# Side-chain swaps in a nanobody against a VbhA domain protein

The target was an antitoxin VbhA domain-containing protein from Actinomycetes, and the sequence used may represent just one domain of it. The site considered here was mostly helical, with a short stretch of loop, and mixed charged, polar and hydrophobic side chains.

Target sequence: MSARFDIEERWPELFEQLDEMQRHSVVQALAANWHEGWEPNREDVKNLTDRARGAIDHAEYLRRADEAAERFRGK

The binder was a nanobody (VHH), a single antibody domain whose framework carries three variable loops, CDR1 to CDR3.

Starting nanobody: QVQLVETGGGLVQPGGSLRLSCTASGFILAPNPSRWVRQAPGKGLEWLSGIFFLDGHKTYADSVKGRFTISRDNAKNTLYLQMNSLQPDDTAVYFCAADIFPSFDLIFPLRPYRYWGQGTQVTVSS

Here is the predicted structure of the unmutated complex.
Amino acid sequence: MSARFDIEERWPELFEQLDEMQRHSVVQALAANWHEGWEPNREDVKNLTDRARGAIDHAEYLRRADEAAERFRGK
Amino acid sequence: QVQLVETGGGLVQPGGSLRLSCTASGFILAPNPSRWVRQAPGKGLEWLSGIFFLDGHKTYADSVKGRFTISRDNAKNTLYLQMNSLQPDDTAVYFCAADIFPSFDLIFPLRPYRYWGQGTQVTVSS
Repeated sequence: MSARFDIEERWPELFEQLDEMQRHSVVQALAANWHEGWEPNREDVKNLTDRARGAIDHAEYLRRADEAAERFRGK
Repeated sequence: QVQLVETGGGLVQPGGSLRLSCTASGFILAPNPSRWVRQAPGKGLEWLSGIFFLDGHKTYADSVKGRFTISRDNAKNTLYLQMNSLQPDDTAVYFCAADIFPSFDLIFPLRPYRYWGQGTQVTVSS
């Protein structure tokens, strides 16, 4: 059995509003980081898919990242 | 313009400690994956540790786990590598690298736009 990257199977609803090009781009970006040891999680995937489909802009994406970092401050 | 600058390298005795800094300008580190990589004399690049998206998502290569600690100070836009129990085999040029992720480049297939610093020399010697 080989390890496999299963992000689309794990959270299929996050990819439902992406077209094929957007989906491919997000999956490739996540896969690159997974190969370097990123641990898949719903929050990261949601932020990237929301950005890819245009539901949020760049400024909102950065704001979400800052908010997440504040939650982990001091840990 | 995008720039990463490593500092904090130097000469240290075996068993010693060093803290490397990598300061970003032209972009904000916090939302972007970043990592430390080293290159020992005559060897290829060795990935050491990374932070992915959120500060709590950190990973380490087996060769440094327990001795090195990666961290990021978002207020200073700086990535750190705390290196303890240094040994001669840790001698290398240390680089930080970051992916600038939340840009329109995310819409395209994987891009080779990983930004690297110039490196800082760490020498562990008696």

Residues are numbered sequentially along each chain, without an antibody numbering scheme. Every structure and outcome was a prediction drawn from a modelled interface, and none was measured. Each candidate carried one swap and was compared with the parent sequence, meaning the best design up to that point.

## Candidate 1: F to W at position 52

F52, in CDR2, had no assignable contacts, because the starting nanobody could not be placed reliably on the target. With the larger tryptophan, the modelled interface deteriorated. The placement stayed uncertain and offered no structural explanation, and the swap was dropped.

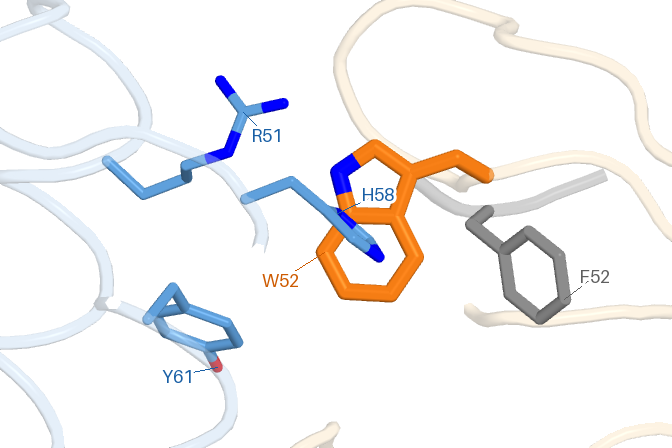
F to W at position 52, with the parent overlaid on the candidate's pose, the old side chain in gray, the new one in orange, and target R51, H58 and Y61 in blue. In every panel, a dashed line is a polar contact in that particular model; the description keeps to bonds found in a majority of the models.

## Candidate 2: F to D at position 52

The same phenylalanine, its partners unknown, was exchanged for a small, negatively charged aspartate. The modelled interface deteriorated here too, so F52 stayed. No dependable pose emerged to show why.

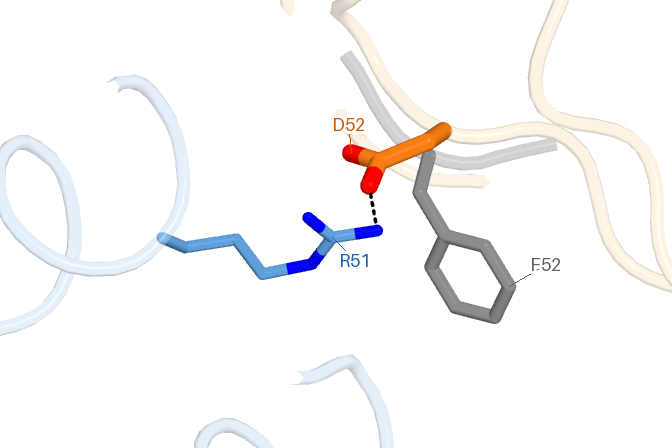
F to D at position 52 near target R51, with the parent overlaid on the candidate's pose.

## Candidate 3: A to S at position 30

Serine added a hydroxyl to A30, a CDR1 residue with no established contacts. The result was a poorer modelled interface, and alanine was retained. The docking remained too uncertain to interpret.

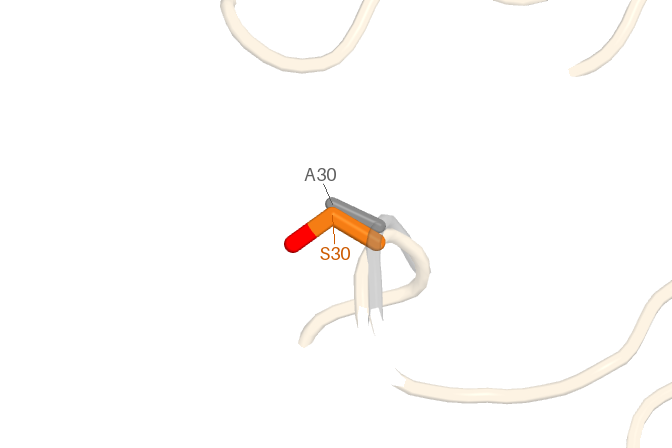
A to S at position 30, with the parent overlaid on the candidate's pose and no target residue near enough to draw.

## Candidate 4: R to H at position 35

R35 in CDR1, also without defined partners, became a shorter and mostly neutral histidine. The modelled interface deteriorated, and the swap was discarded. Lost charge or reach may have mattered, although neither pose was trustworthy.

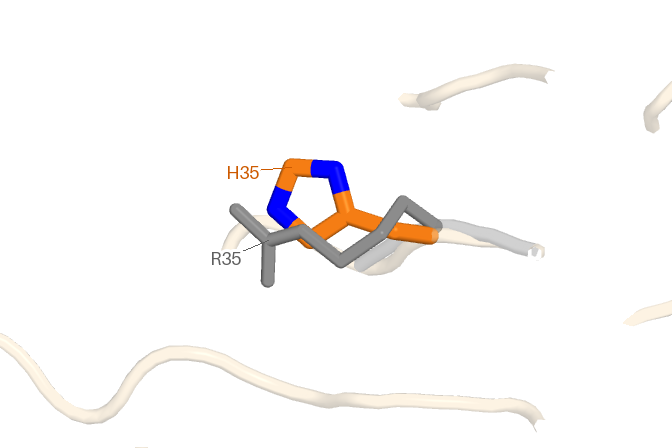
R to H at position 35, with the parent superposed on the candidate's pose and no target residue within drawing range.

## Candidate 5: R to N at position 35

Asparagine put a short, neutral amide in place of R35, whose contacts were still undefined. Again the modelled interface deteriorated, leaving the parent sequence unchanged. The pose was unresolved, but both swaps at this position were consistent with a preference for a long, positive side chain.

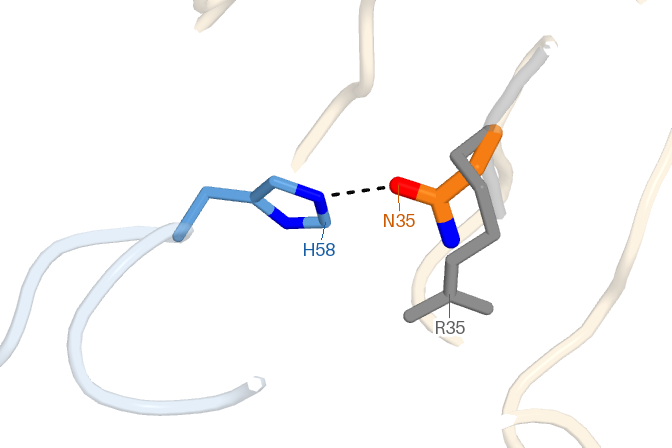
R to N at position 35 near target H58, with the parent superposed on the candidate's pose.

## Candidate 6: D to T at position 55

D55 in CDR2, with no assignable contacts, gave way to a neutral, branched threonine. The modelled interface improved, and this candidate became the parent sequence.

The nanobody now adopted a well-defined pose. Its T55 rested against target E43 and D44, and hydrogen-bonded to D44 through both backbone and side chain. An aspartate would probably have been repelled by these two acidic residues, whereas a hydroxyl can donate a hydrogen bond to a carboxylate.

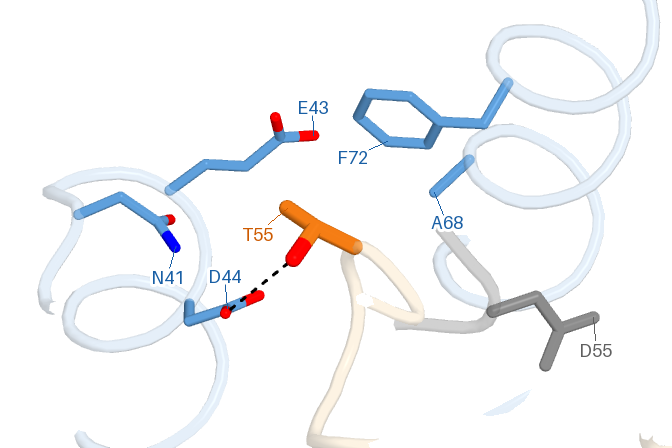
D to T at position 55 among target N41, E43, D44, A68 and F72, with the earlier binder overlaid on the candidate's pose.

## Candidate 7: F to Q at position 52

In the new parent, F52 lay against target N33, E36, G37 and W38, where a helix ran into the loop. Swapping it for glutamine made the modelled interface deteriorate sharply, and F52 was kept. The defined pose disappeared, suggesting that a flexible, polar side chain could not replace the flat packing surface of the ring.

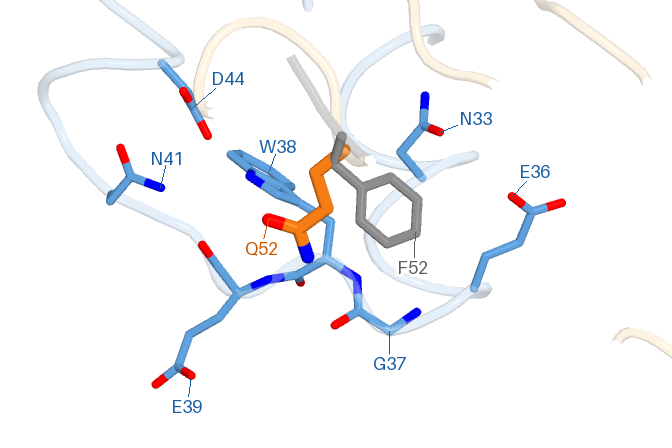
F to Q at position 52, with the candidate overlaid on the parent's pose beside target N33, E36, G37, W38, E39, N41 and D44.

## Candidate 8: P to I at position 31

P31 in CDR1 touched target Y61 and A65 before it was changed to isoleucine. A large deterioration of the modelled interface followed, so proline stayed. The candidate could not be docked with confidence. Since isoleucine is also nonpolar, proline's compact shape or its restraint on the backbone was probably what counted.

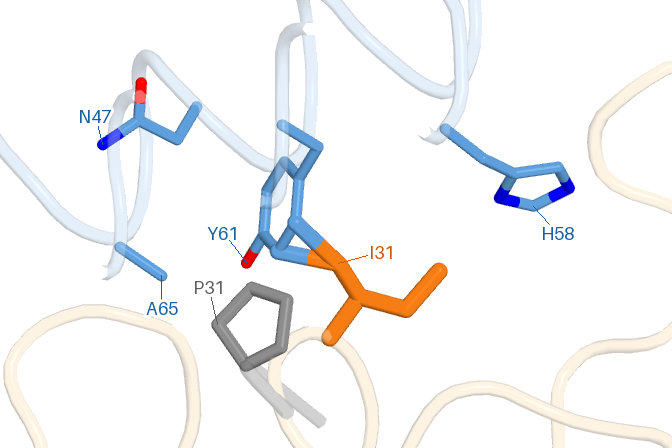
P to I at position 31, with target N47, H58, Y61 and A65.

## Candidate 9: T to S at position 55

T55 packed against target E43 and D44 and hydrogen-bonded to the latter. Serine kept its hydroxyl but removed its methyl group. The modelled interface deteriorated, and threonine was retained.

S55 preserved the hydrogen bonds but lost the packing. The neighbouring binder residue L54 lost contact with target E43 and A68, along with its backbone hydrogen bond to D44. Meanwhile, binder L54 reached target Y61, and binder P31 reached target L62. The methyl group therefore seemed to help seat CDR2.

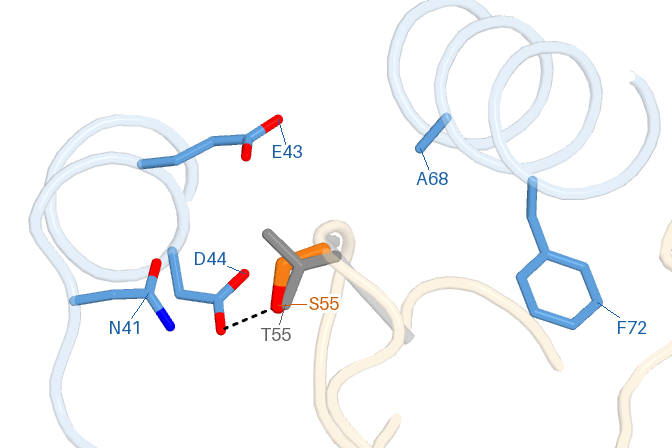
T to S at position 55, with target N41, E43, D44, A68 and F72.

## Candidate 10: R to L at position 114

R114 in CDR3 formed a salt bridge with target E36. When leucine took its place, the modelled interface deteriorated severely, and the swap was dropped. No reliable pose remained, plausibly because a hydrocarbon side chain could offer the glutamate neither an opposite charge nor hydrogen bonds.

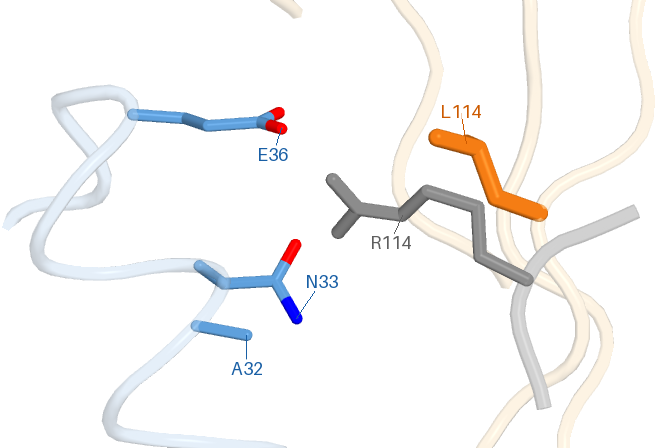
R to L at position 114, with target A32, N33 and E36.

## Candidate 11: F to W at position 101

F101 in CDR3 rested on target A29. With tryptophan there, the modelled interface improved, and the swap joined T55 in the parent sequence.

W101 kept the contact with target A29 and also reached target L48. Elsewhere, binder L110 gained a backbone hydrogen bond to target S25. The larger ring system likely covered this hydrophobic patch more fully, and may have helped position the rest of the loop.

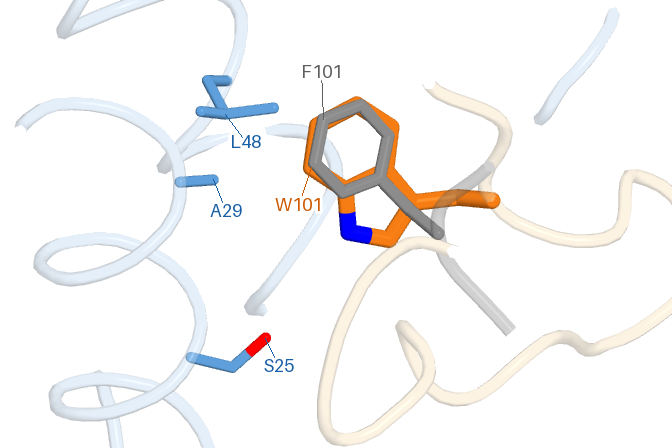
F to W at position 101, with target S25, A29 and L48.

## Candidate 12: T to A at position 55

In this parent, T55 touched target E43, D44 and F72 and retained its hydrogen bonds to D44. Trimming it to alanine caused the modelled interface to deteriorate greatly, so T55 remained.

The nanobody no longer had a dependable placement. Serine had preserved a pose in the previous parent, so the hydroxyl appeared especially important, with the methyl group adding packing.

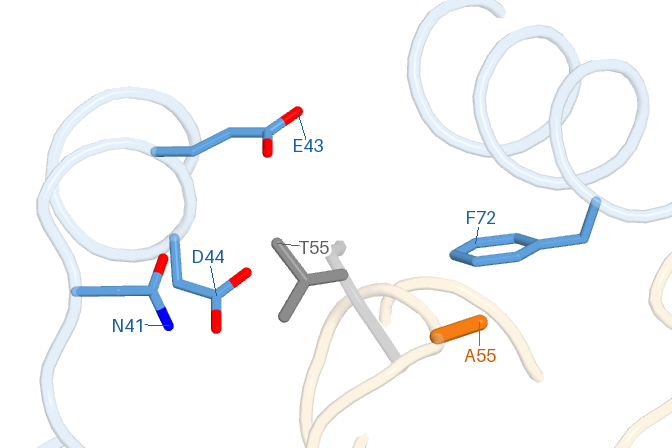
T to A at position 55, with target N41, E43, D44 and F72.

## Candidate 13: I to L at position 28

I28 in CDR1, which contacted target L62, was swapped for its isomer leucine. The modelled interface deteriorated markedly, and the parent sequence stood.

L28 still touched target L62 and added target H58. However, binder P31 lost target A65, binder N32 lost its hydrogen bond to target Y61, and binder P112 lost target A29. The altered branching may have shifted the nanobody, so that a local gain came with losses across the interface.

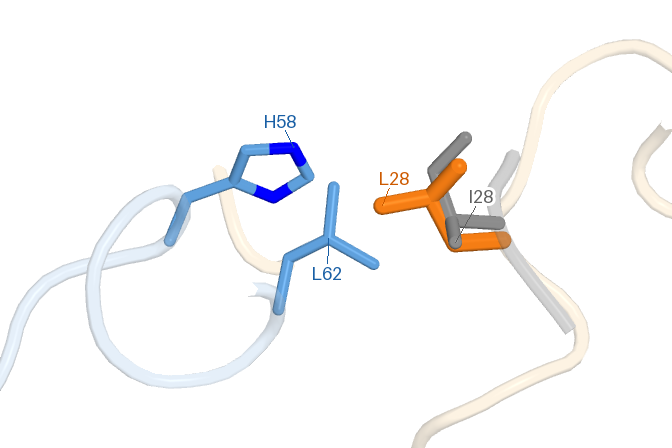
I to L at position 28, with target H58 and L62.

## Candidate 14: F to V at position 52

Valine replaced the F52 ring that covered target N33, E36, G37 and W38. The modelled interface became far poorer, and the swap was discarded. The pose was again indeterminate. Hydrophobic character alone seemed insufficient, perhaps because valine was too short to span this surface.

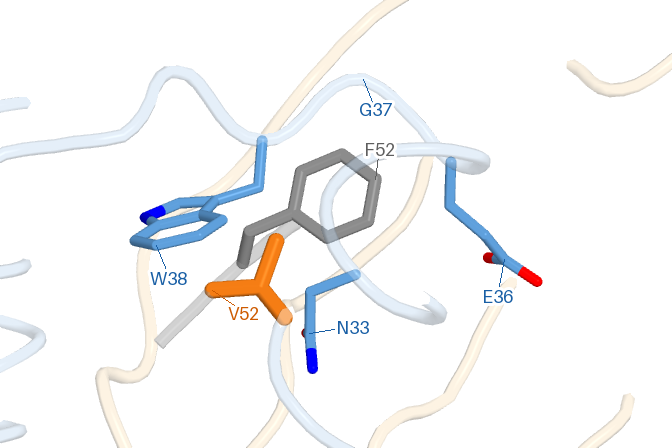
F to V at position 52, with target N33, E36, G37 and W38.

## Candidate 15: I to R at position 28

I28, in contact with target L62, was changed to a long, positively charged arginine. This swap improved the modelled interface and entered the parent sequence alongside T55 and W101.

R28 maintained the packing against target L62 and formed a salt bridge with target D66. Its aliphatic stem probably stood in for isoleucine, while its charged tip reached an acid one helical turn farther along.

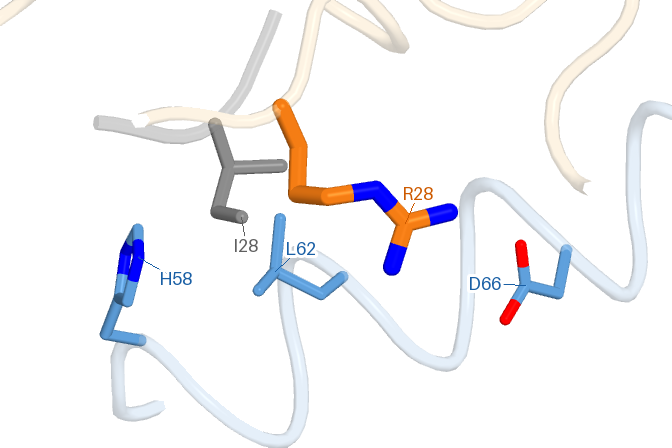
I to R at position 28, with target H58, L62 and D66.

## Candidate 16: F to D at position 52

F52 still lay against target N33, E36, G37 and W38 when aspartate was tried in the updated parent. The modelled interface deteriorated steeply, and phenylalanine stayed. No credible pose survived. The swap presumably removed the ring's packing while placing a negative charge near target E36.

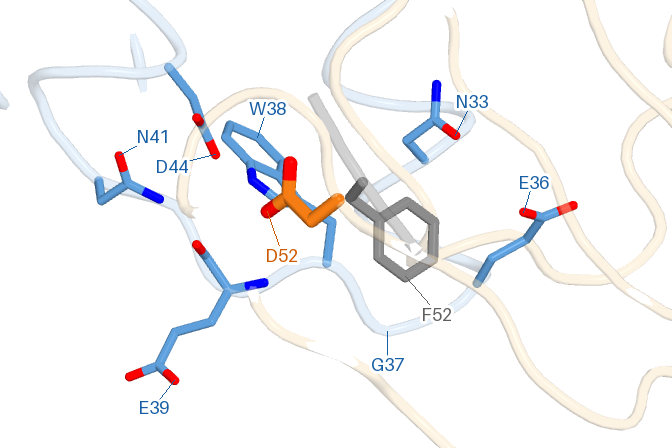
F to D at position 52, with the candidate superposed on the parent's pose beside target N33, E36, G37, W38, E39, N41 and D44.

## The resulting design

Candidate 15 was the best overall, combining I to R at position 28, D to T at position 55 and F to W at position 101. Its modelled interface was far better than that of the start, and was predicted with confidence.

Final nanobody: QVQLVETGGGLVQPGGSLRLSCTASGFRLAPNPSRWVRQAPGKGLEWLSGIFFLTGHKTYADSVKGRFTISRDNAKNTLYLQMNSLQPDDTAVYFCAADIWPSFDLIFPLRPYRYWGQGTQVTVSS

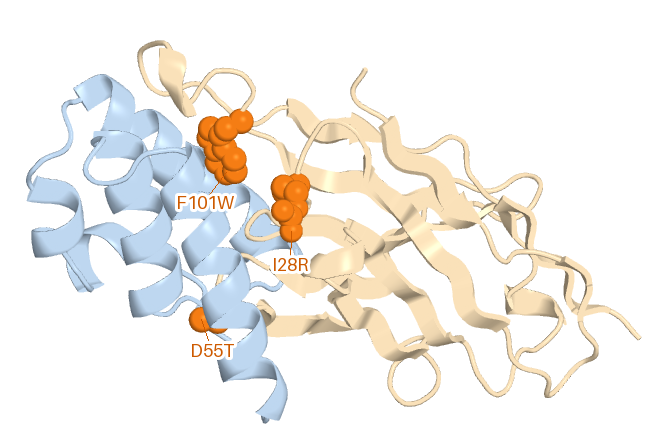
The whole final complex, with the target in pale blue, the binder in pale orange and the side chains that differ from the start as orange spheres.

## What this target wants from a binder

In CDR2, the predictions favored phenylalanine at position 52, against target N33 and E36 to W38, and threonine at position 55, which offered target D44 both a hydroxyl and packing. Between them, binder F53 and L54 packed broadly against the target, although neither was varied.

Target acids were best met with positive charge: binder R35 and R114 paired with target E36, and binder R28 with target D66. On the nonpolar surfaces, the predictions favored a large aromatic at binder position 101, over target A29 and L48, and a compact proline at position 31, against target Y61 and A65.

The predictions argued against aspartate at binder positions 52 and 55, any of the tested replacements for F52, trimming T55, and giving up the arginines at 35 and 114. They also disfavored leucine at position 28, where a seemingly conservative swap cost contacts elsewhere in the interface.